Designing a Minibinder Against a UTRA Domain, Swap by Swap

The target is a UTRA domain-containing protein from Clostridioides difficile, possibly one domain of a longer chain. UTRA domains are best known as the ligand-sensing part of bacterial transcription regulators. The site poses a mixed chemical problem. Tyrosines, a methionine and a phenylalanine (Y67, Y69, M70, Y73, F82) offer broad, mostly nonpolar surface, while charged residues stand close by: E65, R74, K138, R35, R109 and R111. A binder has to cover the first group without leaving the second unanswered.

The starting minibinder has 63 residues. Its first helix lies along the target's Y67 to R74 stretch, the start of its second helix is near K138 and E140, its third helix spans Y67 and L4, and its C-terminal tail reaches the arginines.

Structures and outcomes alike are computed predictions, and no experiment stands behind them.

Target sequence: GHKLSKKTISIEKIINDTNSQVFSIFGEKCSKITRMYYLDSKPYIFFTHYIPFDENLTVESFNNESYLYMYLYRRNINITRFEDEFFIEESELEVSKALNLAKDILLGRKRKTYDENDNIVELSFARYNTEVQNYVIKYEI

Starting binder sequence: MKTEAEQLMEVAKSLIKLTNSKGDREALRKIVDEGEKNAKTEEEAKPYYERHLELDIKANGLE

Predicted complex (target, then binder):
Amino acid sequence: GHKLSKKTISIEKIINDTNSQVFSIFGEKCSKITRMYYLDSKPYIFFTHYIPFDENLTVESFNNESYLYMYLYRRNINITRFEDEFFIEESELEVSKALNLAKDILLGRKRKTYDENDNIVELSFARYNTEVQNYVIKYEI
Amino acid sequence: MKTEAEQLMEVAKSLIKLTNSKGDREALRKIVDEGEKNAKTEEEAKPYYERHLELDIKANGLE
């Protein structure tokens, strides 16, 4: 099987532009987590997560062994559903190098994560290197 | 009231319903059941949670 590993790149405190989607979801401020996921040490996903602001959230407190959904659980957030939008985009050089992409085109996923009251508790953007692994969705009817 | 091990397994369990395939849900449930049985500390529970994540990210792009 594949061995998953993670690296927290940065955690930023964001003052949201009043016209942005993140402002409409989180208000004036949010916390932004940037992470890499690796499969068998190959860079696989470049993640950006926007979550409710937490002054105490830092790379020290949310390190390479930390789990996002456990963090949300400890904030009393109960996740109940996702809405995903997929897109193809031309990648910035930084993302292309981080993912070791042969070309500057990648699969992106925008995810809205909802709690039991239908509030959005996370907005995330995932950029995939599908040469490492395809995105596979299985349906059963 | 719940220990940190119980919290990790509860989070993993809550995510199973977001997996579309019955086979994958059954595999994830087996991992969670083993973790609930065998892990008493957070450090003991982490390998089970990570096995769950490895299958989940492959199946659903979770986390």
């Amino acid at each position: 099987g594949h061995k998953l590993s993670k690296k927290t790149i940065s955690i930023e405190k964001i003052i949201n532009d009043t016209n942005s989607q993140v402002f409409s979801i989180f208000g004036e401020k949010c916390s932004k987590i940037t992470r890499m996921y690796y499969l068998d040490s190959k860079p696989y996903i470049f993640f950006t997560h926007y979550i409710p602001f937490d002054e105490n959230l830092t790379v020290e407190s949310f390190n390479n062994e930390s789990y996002l959904y456990m963090y949300l659980y400890r904030r009393n957030i109960n996740i109940t559903r996702f809405e995903d939008e997929f897109f193809i985009e031309e990648s910035e050089l930084e993302v292309s190098k981080a993912l070791n992409l042969a070309k500057d085109i990648l699969l992106g996923r925008k995810r809205k994560t909802y709690d039991e009251n239908d509030n959005i508790v996370e907005l995330s953007f995932a950029r995939y290197n599908t040469e490492v692994q395809n995105y596979v969705i299985k349906y059963e009817i | 009231m719940k220990t940190e091990a119980e919290q990790l397994m509860e989070v993993a369990k809550s995510l199973i319903k977001l997996t579309n395939s019955k086979g994958d849900r059954e595999a994830l449930r087996k991992i969670v059941d083993e973790g609930e049985k065998n892990a008493k500390t957070e450090e003991e529970a982490k390998p089970y949670y990570e096995r769950h994540l490895e299958l989940d990210i492959k199946a659903n792009g979770l986390e």

Each variant below is compared with the parent sequence, meaning the best design so far. A swap is carried forward only when the text says so.

1. Y49→K, in the binder's third helix, is predicted to be severely damaging. In the parent sequence, Y49 lies against the target's Y67. With lysine there, the model finds no dependable placement for the binder, so there are no new contacts to read. A likely reason is that lysine's charged, flexible chain is a poor substitute for an aromatic ring beside a tyrosine. The parent sequence stays as it was.

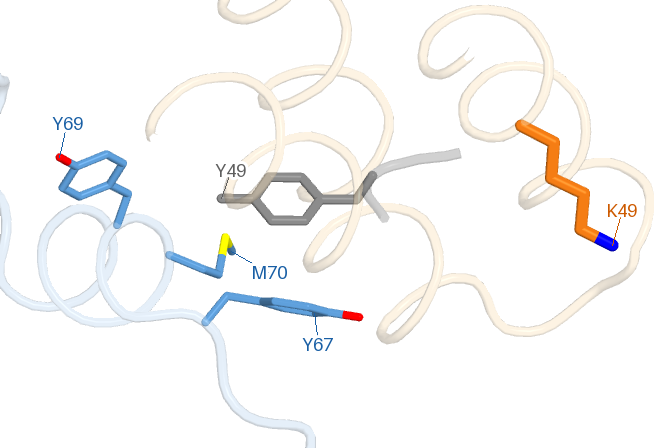
Y49→K laid onto the earlier design's pose, with the old side chain gray, the new one orange, and target residues Y67, Y69 and M70 blue. Each close-up shows one of several predicted models, with close polar atoms joined by dashes; the text follows the consensus of the predictions, so the two can differ.

2. R25→L, in the second helix, gives a variant whose predicted affinity is far lower. R25 makes only light contact with the target's E140, and the leucine variant has no trustworthy predicted pose. Losing a positive charge near an acidic residue may contribute, but so slight a contact does not explain so large a drop. The swap is not kept.

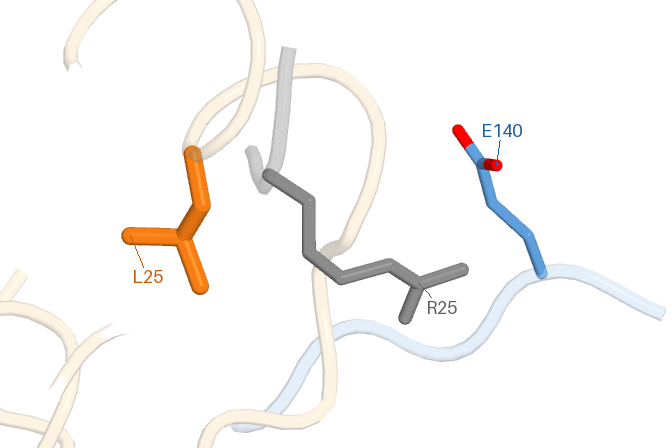
R25→L, drawn with target residue E140.

3. K46→Y, in the third helix, lowers predicted affinity, though not drastically. K46 forms a salt bridge with the target's E65; Y46 instead leans on S66 and Y67. Elsewhere, the binder's E63 picks up contacts with R35, F47 and H49 but loses a hydrogen bond to the backbone of L68, E50 no longer rests on Y67, and N60 loses a backbone hydrogen bond to Y135. Tyrosine carries no charge to pair with E65, which probably costs more than the new packing returns. K46 remains.

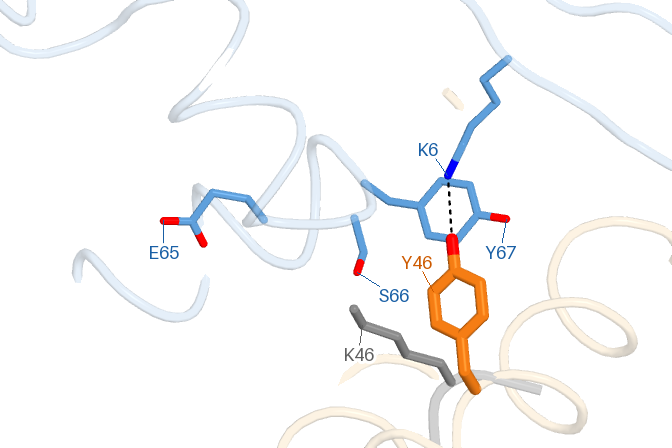
K46→Y, drawn with target residues K6, E65, S66 and Y67.

4. L8→A in the first helix and E54→K in the third are tried together, and the pair is predicted to be highly damaging. L8 fills space against the target's Y67 and M70, while the side chain of E54 hydrogen-bonds to the backbone of L4 and also lies against that residue. The double variant yields no reliable pose. Alanine is smaller than leucine and lysine reverses glutamate's charge, so either swap could be at fault; this variant cannot separate them. Neither goes forward.

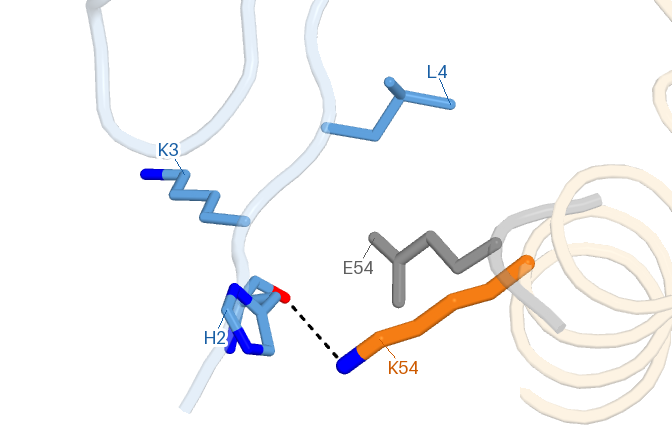
E54→K, drawn with target residues H2, K3 and L4.

5. V11→S, in the first helix, is predicted to be tolerated, with affinity about level. V11 touches the target's Y69, M70 and Y73, whereas S11 keeps only Y73. Meanwhile the binder's K17 gains a hydrogen bond to the backbone of I79, N20 settles against Y139, and N60 loses its backbone hydrogen bond to Y135. Serine is small and uncharged, so it probably fits the space even though it covers less nonpolar surface. With no gain to show, the swap is left out.

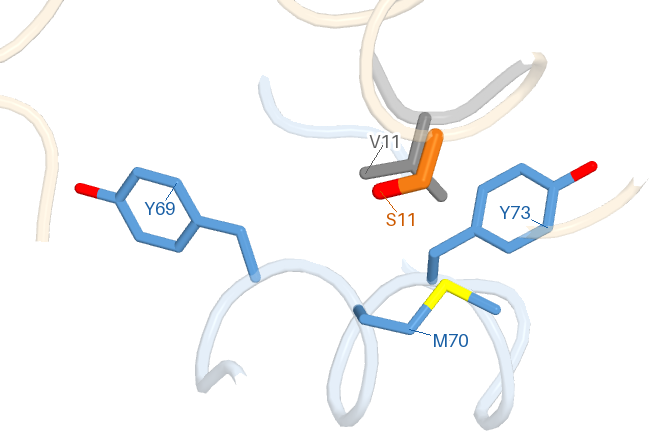
V11→S, drawn with target residues Y69, M70 and Y73.

6. I57→L, near the end of the third helix, leaves predicted affinity essentially unchanged. I57 sits against the target's L4 and Y37, and L57 holds both while adding I45. The two side chains are equally nonpolar and similar in size, which fits the flat result. The parent sequence keeps isoleucine.

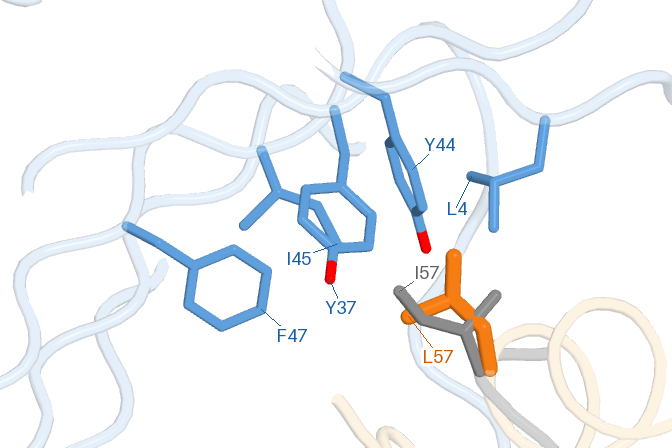
I57→L, drawn with target residues L4, Y37, Y44, I45 and F47.

7. Y49→F returns to the third-helix position of the first variant, and here predicted affinity is lower, but not by a large margin. F49 still stacks up against the target's Y67, as Y49 does. Other contacts shift: the binder's Q7 gains a hydrogen bond to R74, E50 a salt bridge with K6, and E63 a backbone hydrogen bond to R35. In exchange, N60 loses its backbone hydrogen bond to Y135, and E63 loses both its packing on L68 and its hydrogen bond to that residue's backbone. Phenylalanine keeps the ring but lacks the polar hydroxyl, a plausible source of the deficit. Y49 stays.

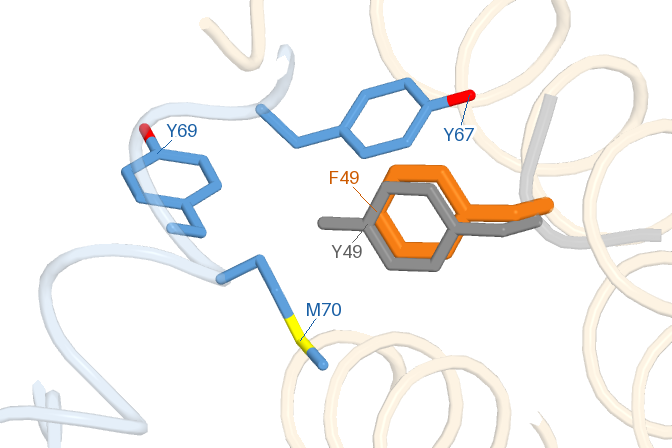
Y49→F, drawn with target residues Y67, Y69 and M70.

8. V11→R, in the first helix, is predicted to be strongly damaging. The valine it replaces is in contact with the target's Y69, M70 and Y73, and the arginine variant cannot be placed with any confidence. Set beside the tolerated serine, this suggests that the position accepts a small uncharged side chain but not a long charged one. V11 is retained.

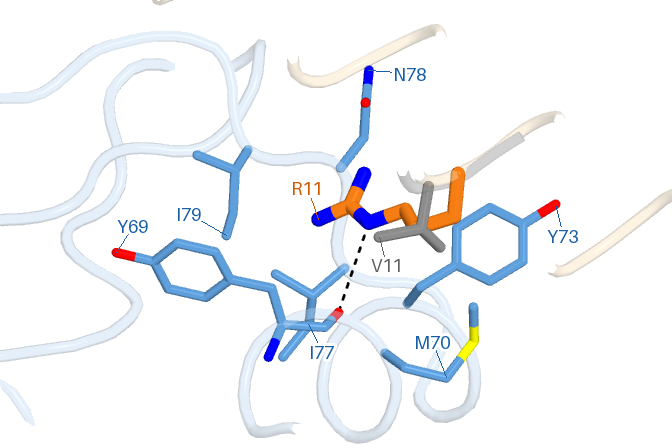
V11→R, drawn with target residues Y69, M70, Y73, I77, N78 and I79.

9. K22→H at the start of the second helix and E50→F in the third arrive together, and predicted affinity falls steeply. K22 gives a backbone hydrogen bond to the target's E140; H22 rests against E140 instead. E50 both hydrogen-bonds to and packs against Y67, while F50 only packs. The binder's E54 also loses its contacts with L4, and E63 its hydrogen bond to the backbone of Y69, though Q7 gains one to R74. Phenylalanine cannot replace the hydrogen bond from E50's side chain, but the pairing leaves each swap's share unknown. Both are dropped.

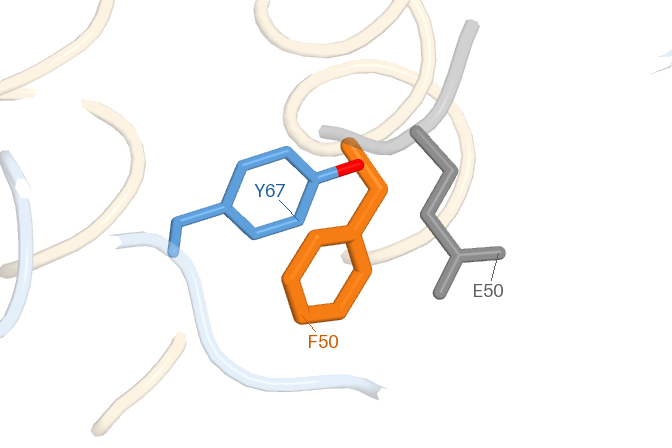
E50→F, drawn with target residue Y67.

10. L8→Q, in the first helix, makes predicted affinity much lower, this time with a single swap. L8 lies against the target's Y67 and M70, and the glutamine variant has no pose the model can stand behind. Glutamine is not much different in size but is polar, so the position probably needs a nonpolar side chain. L8 remains in the parent sequence.

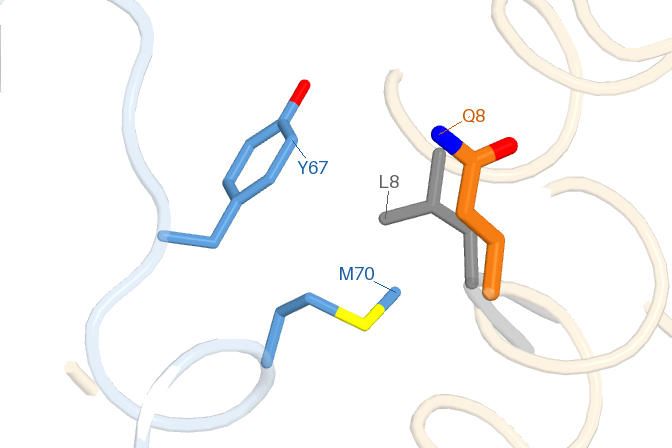
L8→Q, drawn with target residues Y67 and M70.

11. Q7→M in the first helix and E42→L in the third are introduced as a pair, and predicted affinity is higher. M7 covers the same target residues as Q7 did, M70 and Y73. E42 lightly touches R74, and L42 lightly touches S66 and R74. Around them, the binder's K2 gains a hydrogen bond to Y73 and K46 one to S66, while E10 gives up its packing on Y73. Methionine's nonpolar chain may suit M70 and Y73 better than glutamine's polar one, but the two swaps are never separated, so the credit is shared. Both are carried forward, and the parent sequence now has M7 and L42.

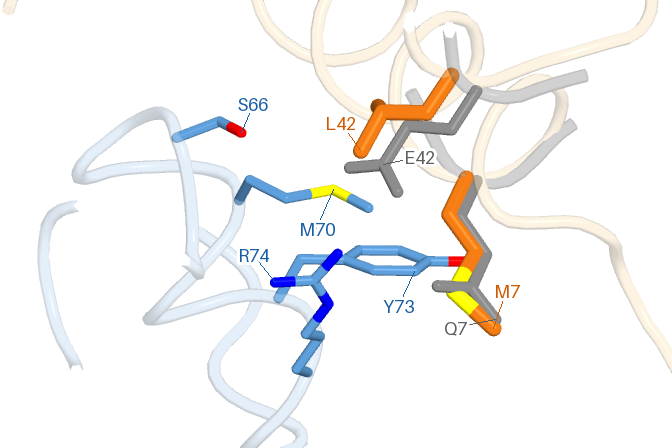
Q7→M and E42→L, drawn with target residues S66, M70, Y73 and R74.

12. M7→Y in the first helix and E63→I at the C-terminal end are combined, and the result is predicted to be badly damaging. Y7 keeps the target's Y73 but loses M70. E63 forms a salt bridge with R35 and holds L68 and Y69 through packing and hydrogen bonds; I63 turns to Y37 and F47. The hydrogen bonds from K2 to Y73, K46 to S66 and the backbone of N60 to R111 vanish, while E50 gains a salt bridge with K6 and I57 a backbone hydrogen bond to Q133. Isoleucine's side chain can neither pair with a charge nor hydrogen-bond, a probable handicap, although Y7 may share the blame. M7 and E63 stay.

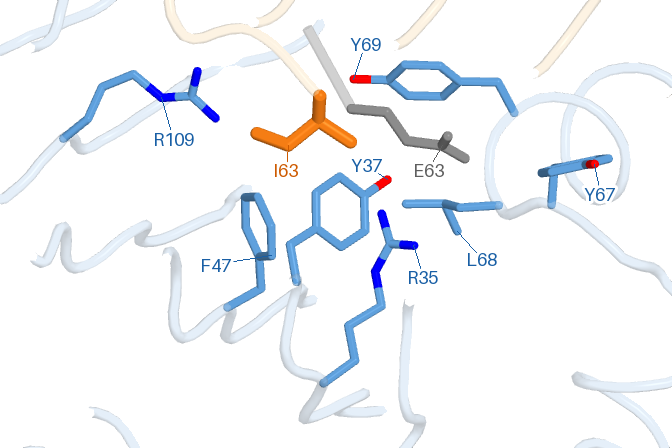
E63→I, drawn with target residues R35, Y37, F47, Y67, L68, Y69 and R109.

13. E50→R, in the third helix, gives lower predicted affinity. E50 hydrogen-bonds to the target's Y67 and packs against it; R50 leaves Y67 and only grazes K3 and L4. The binder's I57 gains contact with Y44 and L62 with Y69, but K46 loses its hydrogen bond to S66. Arginine also brings positive charge towards a lysine, which is likely unfavorable. Glutamate is kept.

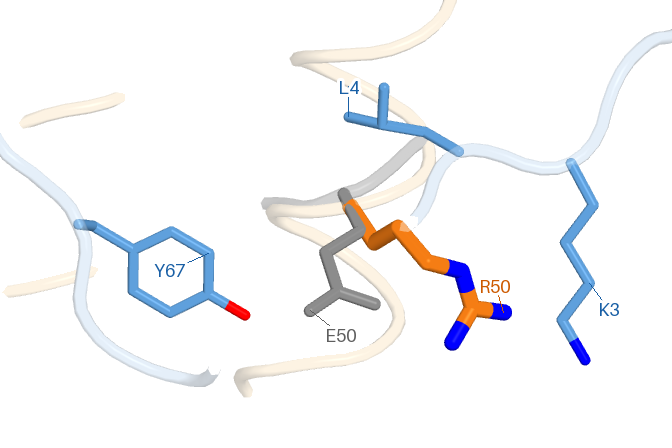
E50→R, drawn with target residues K3, L4 and Y67.

14. N20→Y, in the loop after the first helix, is predicted to be somewhat damaging. N20 has faint contact with the target's I137, K138, Y139 and E140, while Y20 packs firmly against I137 and Y139. The binder's L53 also gains contact with Y67. On paper the variant touches more of the target, so the contacts do not explain its lower standing. The parent sequence keeps N20.

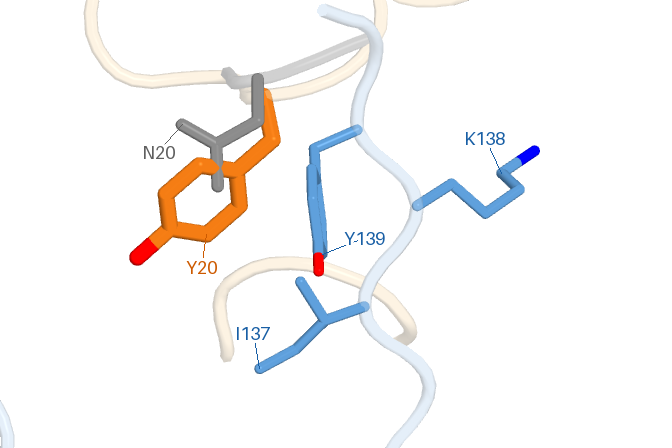
N20→Y, drawn with target residues I137, K138 and Y139.

15. Y49→L, in the third helix, sends predicted affinity sharply down. Y49 lies against the target's Y67, and the leucine variant has no believable pose. Leucine is nonpolar but not aromatic. As phenylalanine did less harm here and lysine also failed badly, the ring itself appears to matter. Y49 stays once more.

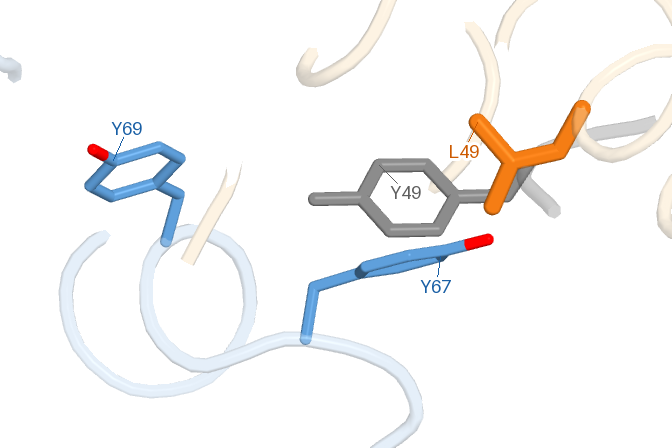
Y49→L, drawn with target residues Y67 and Y69.

16. E63→Q, at the binder's last residue, is predicted to be tolerated, with affinity much the same. E63 makes a salt bridge with the target's R35 and several contacts with L68 and Y69. Q63 gives these up, sits against F47 and H49, and hydrogen-bonds to S124. The binder's E50 gains a salt bridge with K6, while G61 loses a backbone hydrogen bond to R111. Glutamine is uncharged but still polar, so it can probably make up for the lost contacts with others. The parent sequence does not change.

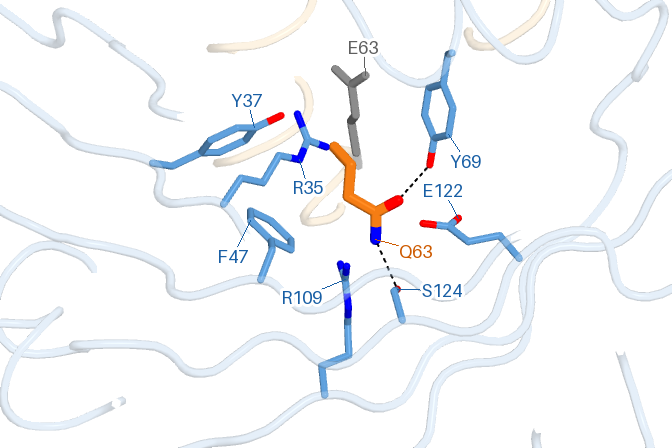
E63→Q, drawn with target residues R35, Y37, F47, Y69, R109, E122 and S124.

17. G61→P, in the C-terminal loop, raises predicted affinity. G61 reaches the target only through backbone hydrogen bonds to R109 and R111. P61 keeps both and adds packing against I45, Y128 and Y135. Nearby, the binder's L53 gains Y67, and I57 gains L39 and Y44, while K46 loses its hydrogen bond to S66 and N60 its backbone hydrogen bond to R111. Proline has a nonpolar side chain where glycine has none, which probably accounts for the added packing. The swap is carried forward into the parent sequence.

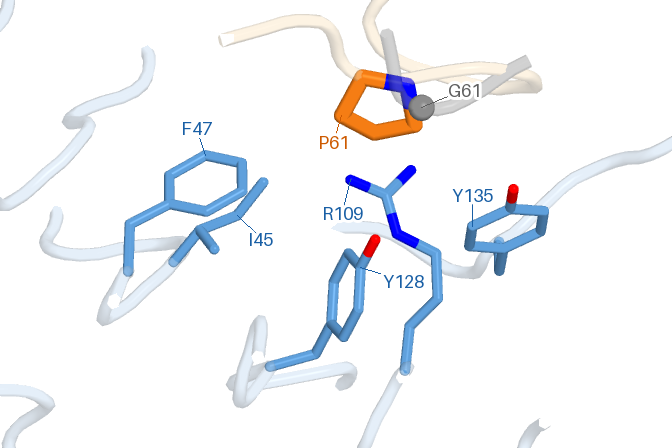
G61→P, drawn with target residues I45, F47, R109, Y128 and Y135.

18. L8→I in the first helix and E50→G in the third are made together, and predicted affinity is far lower. I8 still meets the target's Y67 and M70, as L8 does, but G50 has no lasting contact where E50 both hydrogen-bonds to and packs on Y67. The binder's I57 loses L39, and backbone hydrogen bonds from K58 to V136 and from A59 to Y135 disappear; L62 gains one to R111, and E63 hydrogen-bonds to Y37. Glycine has no side chain to reach Y67, a likely part of the loss, though L8→I is not cleared. Neither swap is kept.

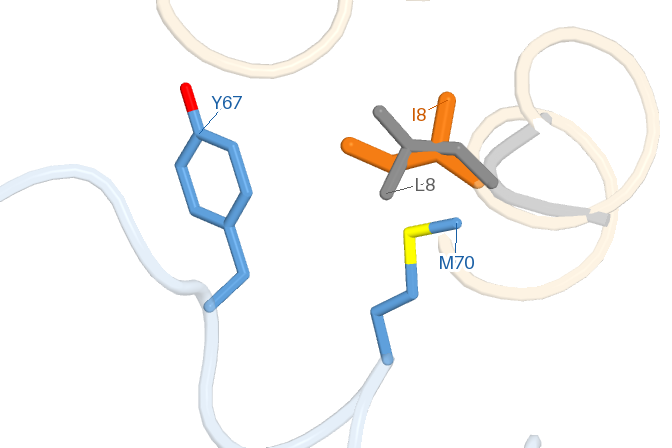
L8→I, drawn with target residues Y67 and M70.

The overall best design is therefore the starting sequence with Q7→M, E42→L and G61→P, and its predicted affinity is far higher than that of the start.

Final binder sequence: MKTEAEMLMEVAKSLIKLTNSKGDREALRKIVDEGEKNAKTLEEAKPYYERHLELDIKANPLE

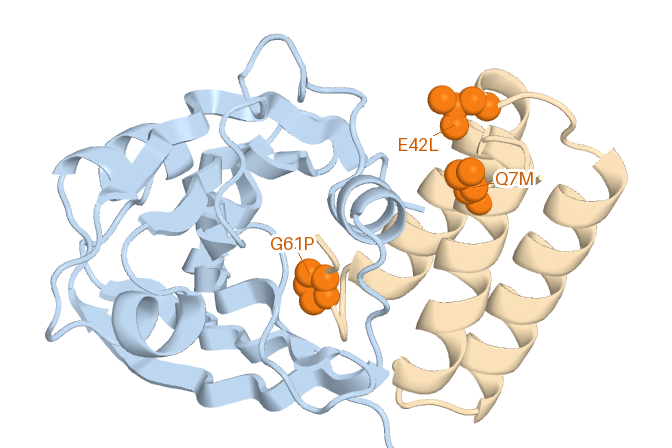
The whole final complex, with the target pale blue, the binder pale orange, and the side chains that differ from the start as orange spheres.

What does this target want from a binder? The predictions favor a nonpolar first helix over Y67, Y69, M70 and Y73. Position 8 should stay leucine: glutamine alone fails, and alanine and isoleucine appear only in failed pairs. Position 11 takes a small uncharged side chain, valine or serine, but not arginine. Methionine at position 7 belongs to a successful pair, so its own value is likely but unproven.

On the third helix, position 49 wants an aromatic ring against Y67, with tyrosine predicted to be better than phenylalanine and both better than lysine or leucine. Position 50 favors glutamate, which hydrogen-bonds to Y67; arginine is worse by itself, while phenylalanine and glycine were tested only alongside other swaps. Lysine at position 46 answers E65 better than tyrosine does. Position 57 needs a nonpolar side chain, and isoleucine and leucine serve equally.

In the tail, proline at position 61 adds packing while keeping the backbone hydrogen bonds to R109 and R111. Position 63 accepts glutamate or glutamine, and isoleucine looks doubtful, though it was tried only with a second swap.

Avoid placing charge against the tyrosine and methionine surface, or removing polar groups that answer the target's own. Extra contact is no guarantee either, as tyrosine at position 20 shows. Arginine at position 25 is best left alone, even though its contacts do not reveal why.